# Tuning a nanobody against a Desulfovibrionaceae tetratricopeptide repeat protein

The starting design was a 116-residue nanobody (VHH) seated against a mostly helical face of a tetratricopeptide repeat-containing protein from Desulfovibrionaceae.

Target: MSMNNSTQNDQIEEALAQLEEHLKECKNNDDSKGRGLTLFEMAQIEISRDNKEKALLMLIEAYSLVKDLGDLSYICPIGELLGQLLYVSGSREEGLNMVREAFVGLKEMGSDDEAANTENLMDAMLAHSLANPLPAPDAE

Starting nanobody: EVQLVESGGGLVQPGRSLTLSCAASGFDVSDLVNGWYRQAPGKQRELVAAIADGRTAAADSVKGRFTISRDNAKNSIYLQMNSLRPEDTALYYCAAYDMDLFRFYWGQGTQVTVSS

The two are predicted to dock like this:
Amino acid sequence: MSMNNSTQNDQIEEALAQLEEHLKECKNNDDSKGRGLTLFEMAQIEISRDNKEKALLMLIEAYSLVKDLGDLSYICPIGELLGQLLYVSGSREEGLNMVREAFVGLKEMGSDDEAANTENLMDAMLAHSLANPLPAPDAE
Amino acid sequence: EVQLVESGGGLVQPGRSLTLSCAASGFDVSDLVNGWYRQAPGKQRELVAAIADGRTAAADSVKGRFTISRDNAKNSIYLQMNSLRPEDTALYYCAAYDMDLFRFYWGQGTQVTVSS
């Protein structure tokens, strides 16, 4: 079934509105896991709308919330996405390291298929880095 | 509706050559990091070769034998495989990584079998 532009915008707006409502509920219930996961999903939508600055702020908060919980099943996917965003934002070493930490965490959980996917991602990011080296830093 | 469709796999004898093709639709291959990956039975999927902005890299195990290339006019990615060995037997996947959307796209794979 093909969707028109109006239907796509309505679906995105409805999804964001539902997530905003869920975020309020998580905050009211002191649900840090729910806040982190909701921010993670909102950030993915903002990335798809080219709002990377907003997505970065959401991912930093989401990552902090799930890191405090210590559950690798949430830390790894959020860190993987945050690492990619940091990489394209100019923090390449930090971004690559964060994706590598996600890979290690997935291996620790025995999530071998997901770890292989993260390794493939690391390969692609490294290939991009070699093909597109950063210019030397200026004094400004 | 991004699609990657591999072709050109088959059964070949050791020492022979094979060219894999990957036709892309729904995006411009020139804007992405493209690669060929392979998965042998019982092994993890591994990078074989990658191309970004006209620069290429190849895994050490295939260096000098396999070459990735890209034809932007045909929106296609190729893998030239020379001096094939039995250990190159695997399912070969075309892949594209979109650094704006942080999405990895995979083809269905094409089987390459190197055997006497």

All structures here were computed, and every binding outcome is a prediction from them rather than a measurement. Numbering runs sequentially along each chain, without an antibody scheme.

The nanobody's CDR3 set F102 among target I47, K52, L81, Q84, L85 and V88, and M99 against target Y87, V88 and H128. In the same loop, Y97 hydrogen-bonded to target Q84, and F104 lay on target N120, L121 and A124. Framework residues Y37 and W106 also met target N120, while CDR2 reached target L130, A131 and N132.

Each round mutated the parent, meaning the best design up to that point. Mutations always refer to the nanobody.

## Round 1: F102L

F102L was predicted to be strongly affinity-reducing. Leucine still touched target I47, Q84, L85 and V88, but no longer reached K52 or L81. Both side chains are hydrophobic, so the site probably depended on the size and flat shape of the phenyl ring. The starting design remained the parent.

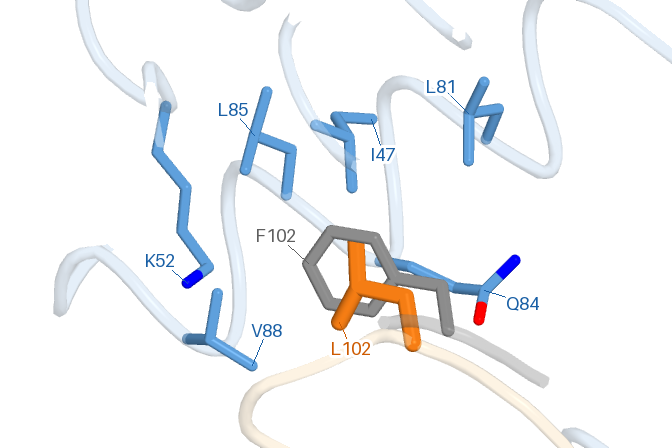
F102L among target I47, K52, L81, Q84, L85 and V88, with the old side chain gray, the new one orange and target residues blue. The close-ups each come from a single predicted structure, whose polar contacts are dashed; a bond that most other predictions lack is treated as absent in the text.

## Round 2: D100E + F102L

For D100E + F102L, the model expected binding to fall sharply. In the parent, D100 of CDR3 hydrogen-bonded to target K52 through its backbone, which glutamate could in principle also do. The variant could not be placed reliably, so its contacts were unknown. F102L had already been costly alone, leaving the effect of D100E unresolved, and neither was kept.

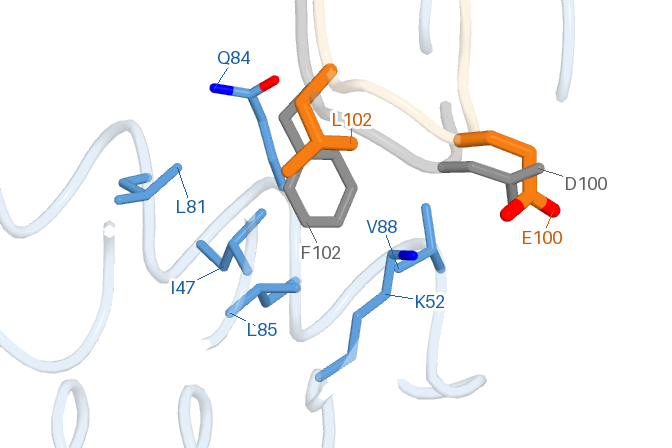
D100E + F102L beside target I47, K52, L81, Q84, L85 and V88.

## Round 3: D100S + F102M

The D100S + F102M variant was predicted to be a far weaker binder than the parent and was dropped. Serine removed a negative charge near target K52, while methionine put a flexible chain where a rigid ring had met target I47, L81 and L85. Either could have hurt, and no trustworthy bound arrangement emerged to inspect.

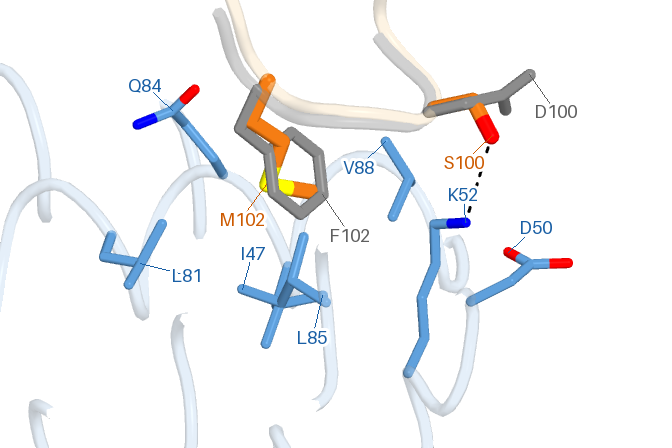
D100S + F102M with target I47, D50, K52, L81, Q84, L85 and V88.

## Round 4: A50V + F102W

The A50V + F102W variant was expected to bind much less avidly than the parent. A50 in CDR2 had only grazed target A127, whereas F102 was closely surrounded. Tryptophan kept an aromatic side chain but may have been too bulky. That remained a guess, since valine added bulk too and the variant's placement was uncertain. The parent stayed.

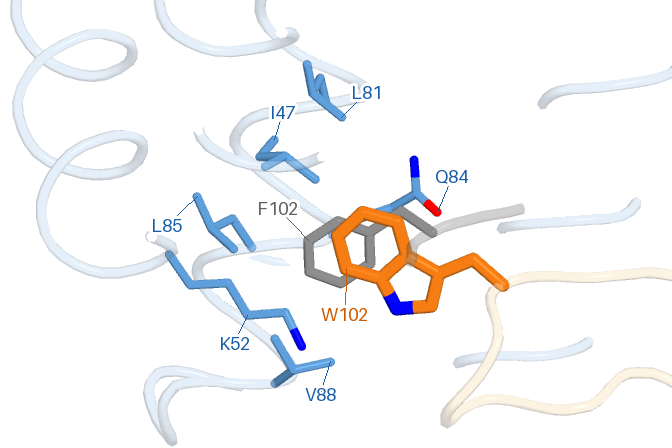
F102W among target I47, K52, L81, Q84, L85 and V88.

## Round 5: A58Y + F102L

Following A58Y + F102L, the modelled complex was far less stable. Position 58 in CDR2 made no consistent target contact as either alanine or tyrosine. L102 again lost target K52 and L81, so the simplest reading was a repeat of round 1, with no rescue from the tyrosine. Both were discarded.

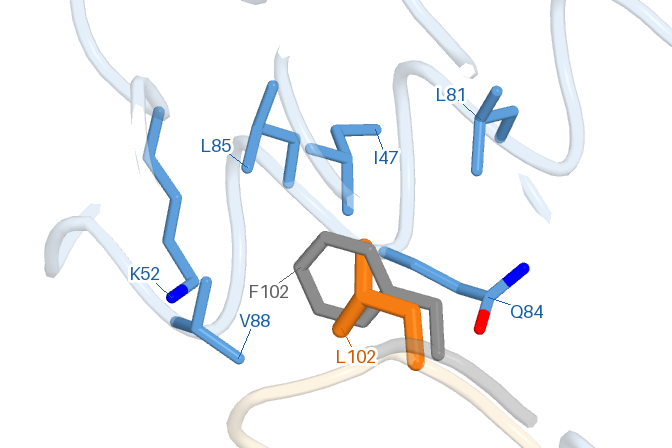
F102L with target I47, K52, L81, Q84, L85 and V88.

## Round 6: F102R

F102R was classed as strongly affinity-reducing in the prediction and was not kept. No dependable binding geometry came out. The phenylalanine had sat among largely nonpolar side chains and next to target K52, so arginine would probably have had to shed water from its charged group close to another positive charge.

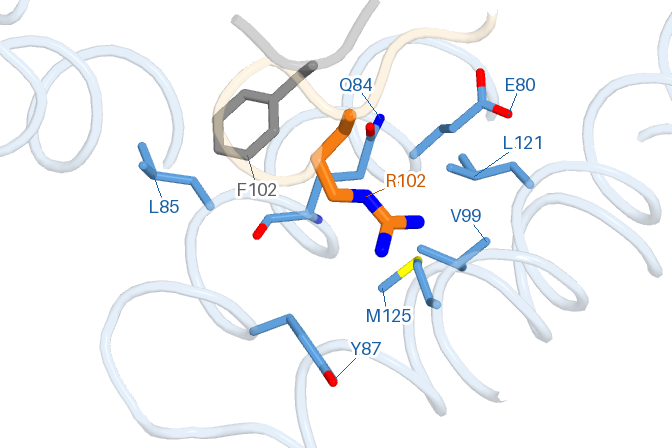
F102R laid onto the earlier design's pose, with target E80, Q84, L85, Y87, V99, L121 and M125.

## Round 7: M99L

For M99L, the model expected binding to hold. Leucine rested against target Y87, V88 and H128 just as methionine had. This CDR3 position apparently accepted a different hydrophobic shape of similar size. With no clear gain, the parent kept M99.

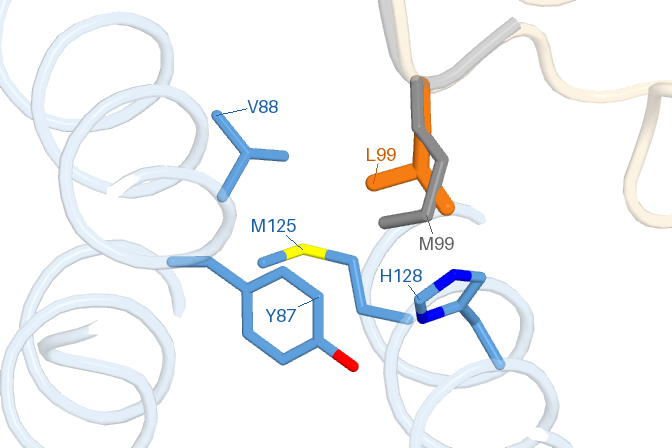
M99L against target Y87, V88, M125 and H128.

## Round 8: A52M + M99Q

The A52M + M99Q variant was computed to be a much weaker binder and was set aside, with its contacts unresolved. Glutamine brought a polar amide to the patch around target Y87 and V88 that had accepted methionine and leucine. In CDR2, a long methionine replaced an alanine that had just brushed target A131 and N132. The two effects could not be separated.

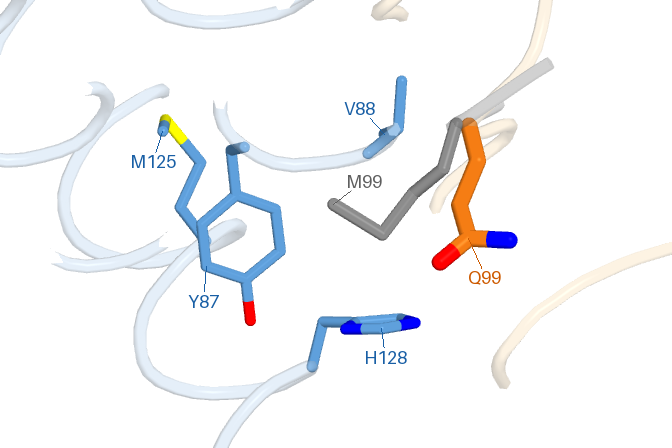
M99Q near target Y87, V88, M125 and H128.

## Round 9: D53Y + L101R

The D53Y + L101R variant was predicted to bind far less avidly than the parent. Tyrosine replaced the CDR2 aspartate that hydrogen-bonded to target N132, and arginine added charge where CDR3 skimmed target I47 and S48. Without a reliable model of the complex, neither mutation could be singled out. The parent was unchanged.

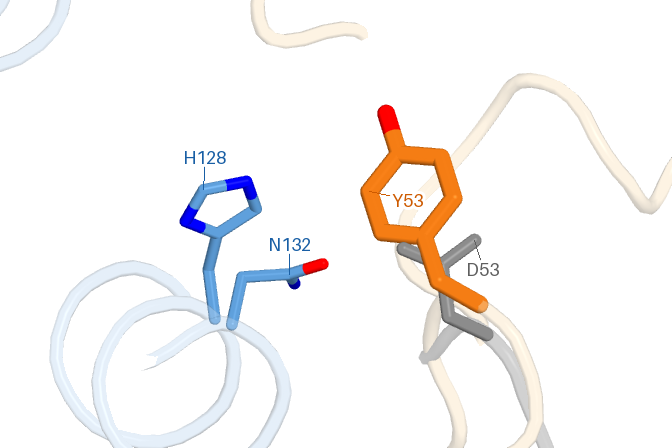
D53Y near target H128 and N132.

## Round 10: A52D + R55K

Following A52D + R55K, the modelled complex was more stable. Where alanine had made only glancing contact, D52 lay against target A131 and hydrogen-bonded to N132, whose amide is a natural partner for a carboxylate. K55 stayed against target A131 but lacked arginine's hydrogen bond to the L130 backbone. Away from CDR2, framework R45 gained a hydrogen bond to target N120.

The new bonds plausibly outweighed the lost one, although neither mutation was tested alone. This double mutant became the parent.

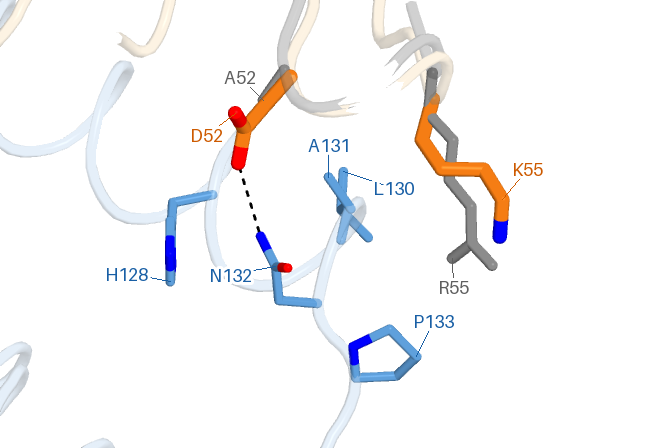
A52D + R55K alongside target H128, L130, A131, N132 and P133.

## Round 11: V33I + F102L

The predicted classification for V33I + F102L was strongly affinity-reducing. Isoleucine enlarged a CDR1 side chain that touched target H128, and leucine again removed the ring at 102. The variant had no well-defined placement and was dropped. Earlier rounds made F102L the main suspect, without clearing V33I.

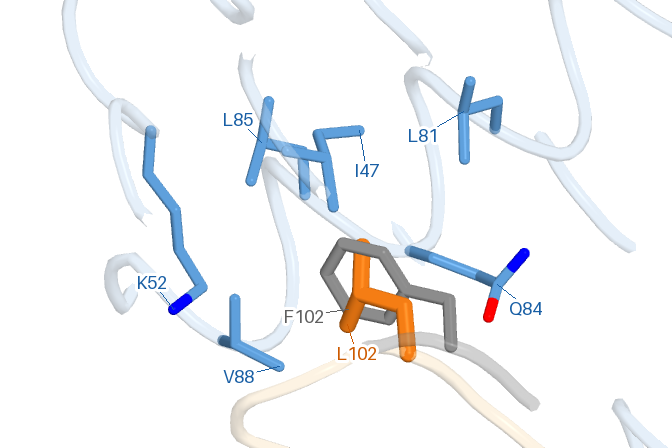
F102L beside target I47, K52, L81, Q84, L85 and V88.

## Round 12: F102L

For F102L alone on the new parent, the model expected binding to fall. Leucine kept target L81 this time, along with I47, Q84, L85 and V88, but still lost K52. The drop was clear but less severe than in round 1, perhaps because more packing survived. F102 was retained.

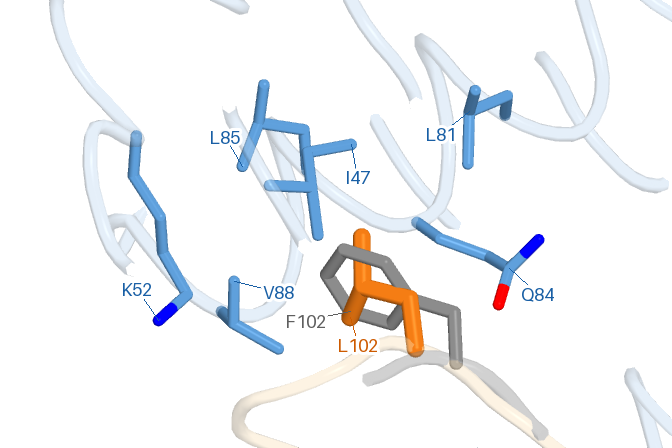
F102L surrounded by target I47, K52, L81, Q84, L85 and V88.

## Round 13: K55L

The K55L variant was predicted to be a weaker binder than the parent. Both side chains lay against target A131, so the contacts did not explain the loss. Lysine's charge or flexibility may have suited this part of CDR2 in this background, and it stayed.

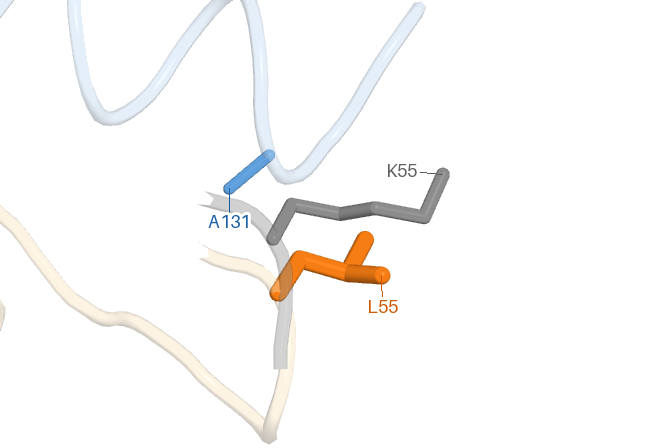
K55L next to target A131.

## Round 14: L101D

The L101D variant was expected to bind less avidly and was rejected. Leucine had lightly touched target I47 and S48, while aspartate grazed only I47. In addition, nanobody F102 lost contact with target K52, and nanobody R45 lost its hydrogen bond to target N120. A charge beside the nonpolar I47 may have shifted the loop, suggesting that a marginal contact can still influence how the binder sits.

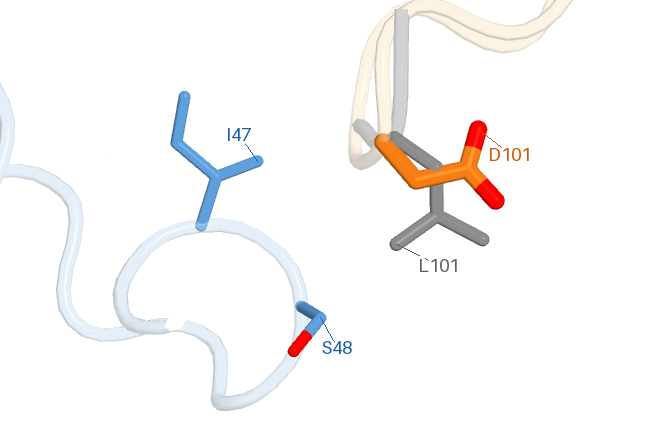
L101D near target I47 and S48.

## Round 15: K55L + M99L

Following K55L + M99L, the complex was predicted to be about as stable as the parent's. L55 still met target A131, and L99 still met target Y87, V88 and H128. Because K55L alone had been unfavorable, M99L seemed to offset it, although the contacts did not show how. The pair was not carried forward.

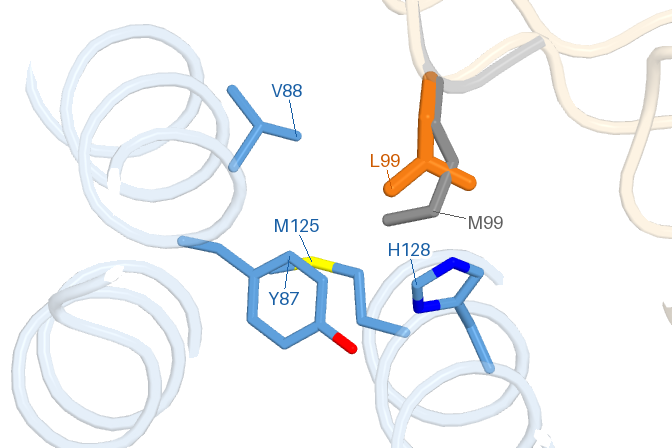
M99L with target Y87, V88, M125 and H128.

## Round 16: V33I + D100N

V33I + D100N was predicted to be affinity-neutral. I33 touched target H128 as valine had. N100 kept the backbone hydrogen bond to target K52 and added another through its side chain, but gave up the negative charge near that lysine. Those effects may have cancelled, though V33I could also have contributed. The parent stood.

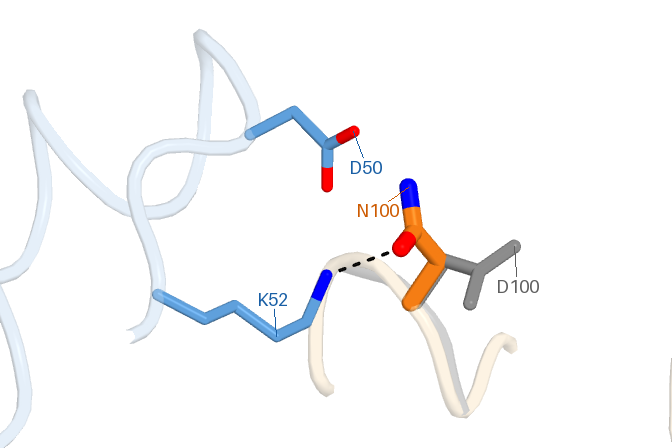
D100N near target D50 and K52.

## Round 17: F102I

For F102I, the model expected binding to fall steeply, and it could not seat the variant convincingly. Isoleucine is hydrophobic, but it branches close to the backbone and probably could not fill the space between target I47, K52 and L81 as the ring had. Phenylalanine stayed.

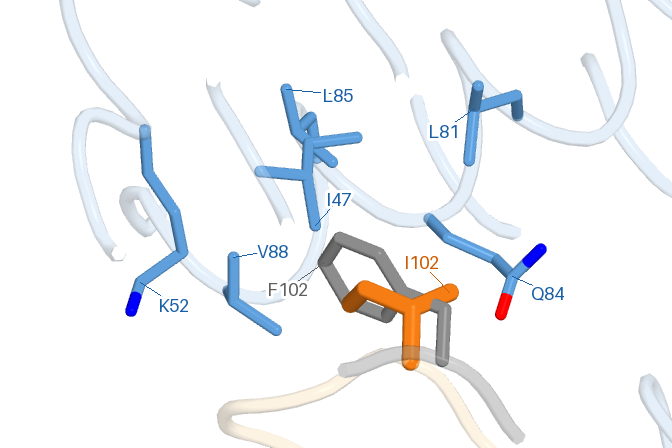
F102I among target I47, K52, L81, Q84, L85 and V88.

## Round 18: A57M

The A57M variant was predicted to be a far stronger binder than the parent. Alanine at this CDR2 position had scarcely reached target L130, whereas methionine settled against target L126 and A127. Its long, flexible side chain probably covered nonpolar helix surface that a methyl group could not. Over in CDR3, M99 also gained contact with target M125, suggesting a snugger overall fit. A57M was kept.

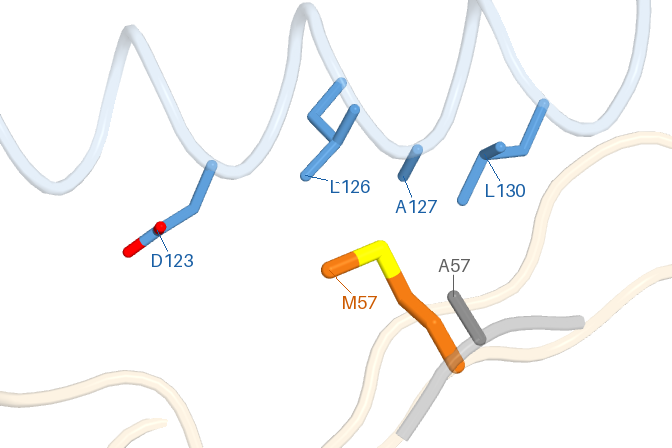
A57M beside target D123, L126, A127 and L130.

## The final design and what this target wants

The best design was A52D + R55K + A57M, predicted to bind far better than the start, with a confidently modelled interface.

Final nanobody: EVQLVESGGGLVQPGRSLTLSCAASGFDVSDLVNGWYRQAPGKQRELVAAIDDGKTMAADSVKGRFTISRDNAKNSIYLQMNSLRPEDTALYYCAAYDMDLFRFYWGQGTQVTVSS

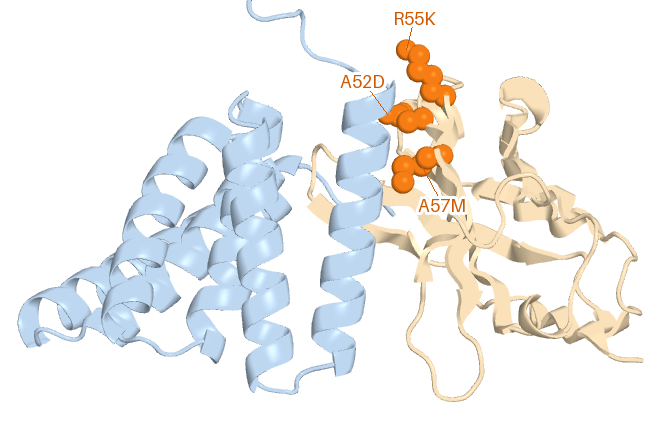
The whole final complex, with the target pale blue, the nanobody pale orange and the side chains that differ from the start as orange spheres.

The predictions favor a hydrophobic CDR3 built around phenylalanine at 102, set among target I47, K52, L81, Q84, L85 and V88. Position 99 suits a medium nonpolar side chain, methionine or leucine, against target Y87, V88 and H128. Position 100 suits a polar partner for target K52: aspartate formed a salt bridge in the final model despite the nearby target D50, and asparagine was tolerated alongside V33I.

In CDR2, the predictions favor methionine at 57 to reach target L126 and A127, and the pairing of D52 and K55 at target A131 and N132. Nanobody Y97 and F104 covered target L121 and A124, while framework Y37, R45 and W106 gathered around target N120. Those positions were never varied, so their preferences remain untested.

The main thing to avoid is replacing F102. Leucine, isoleucine and arginine each lowered predicted binding alone, and the pairs containing methionine or tryptophan also fared badly. The predictions likewise disfavor aspartate at 101 and leucine at 55 on its own, while A52M + M99Q and D53Y + L101R can be judged unfavorable only as pairs.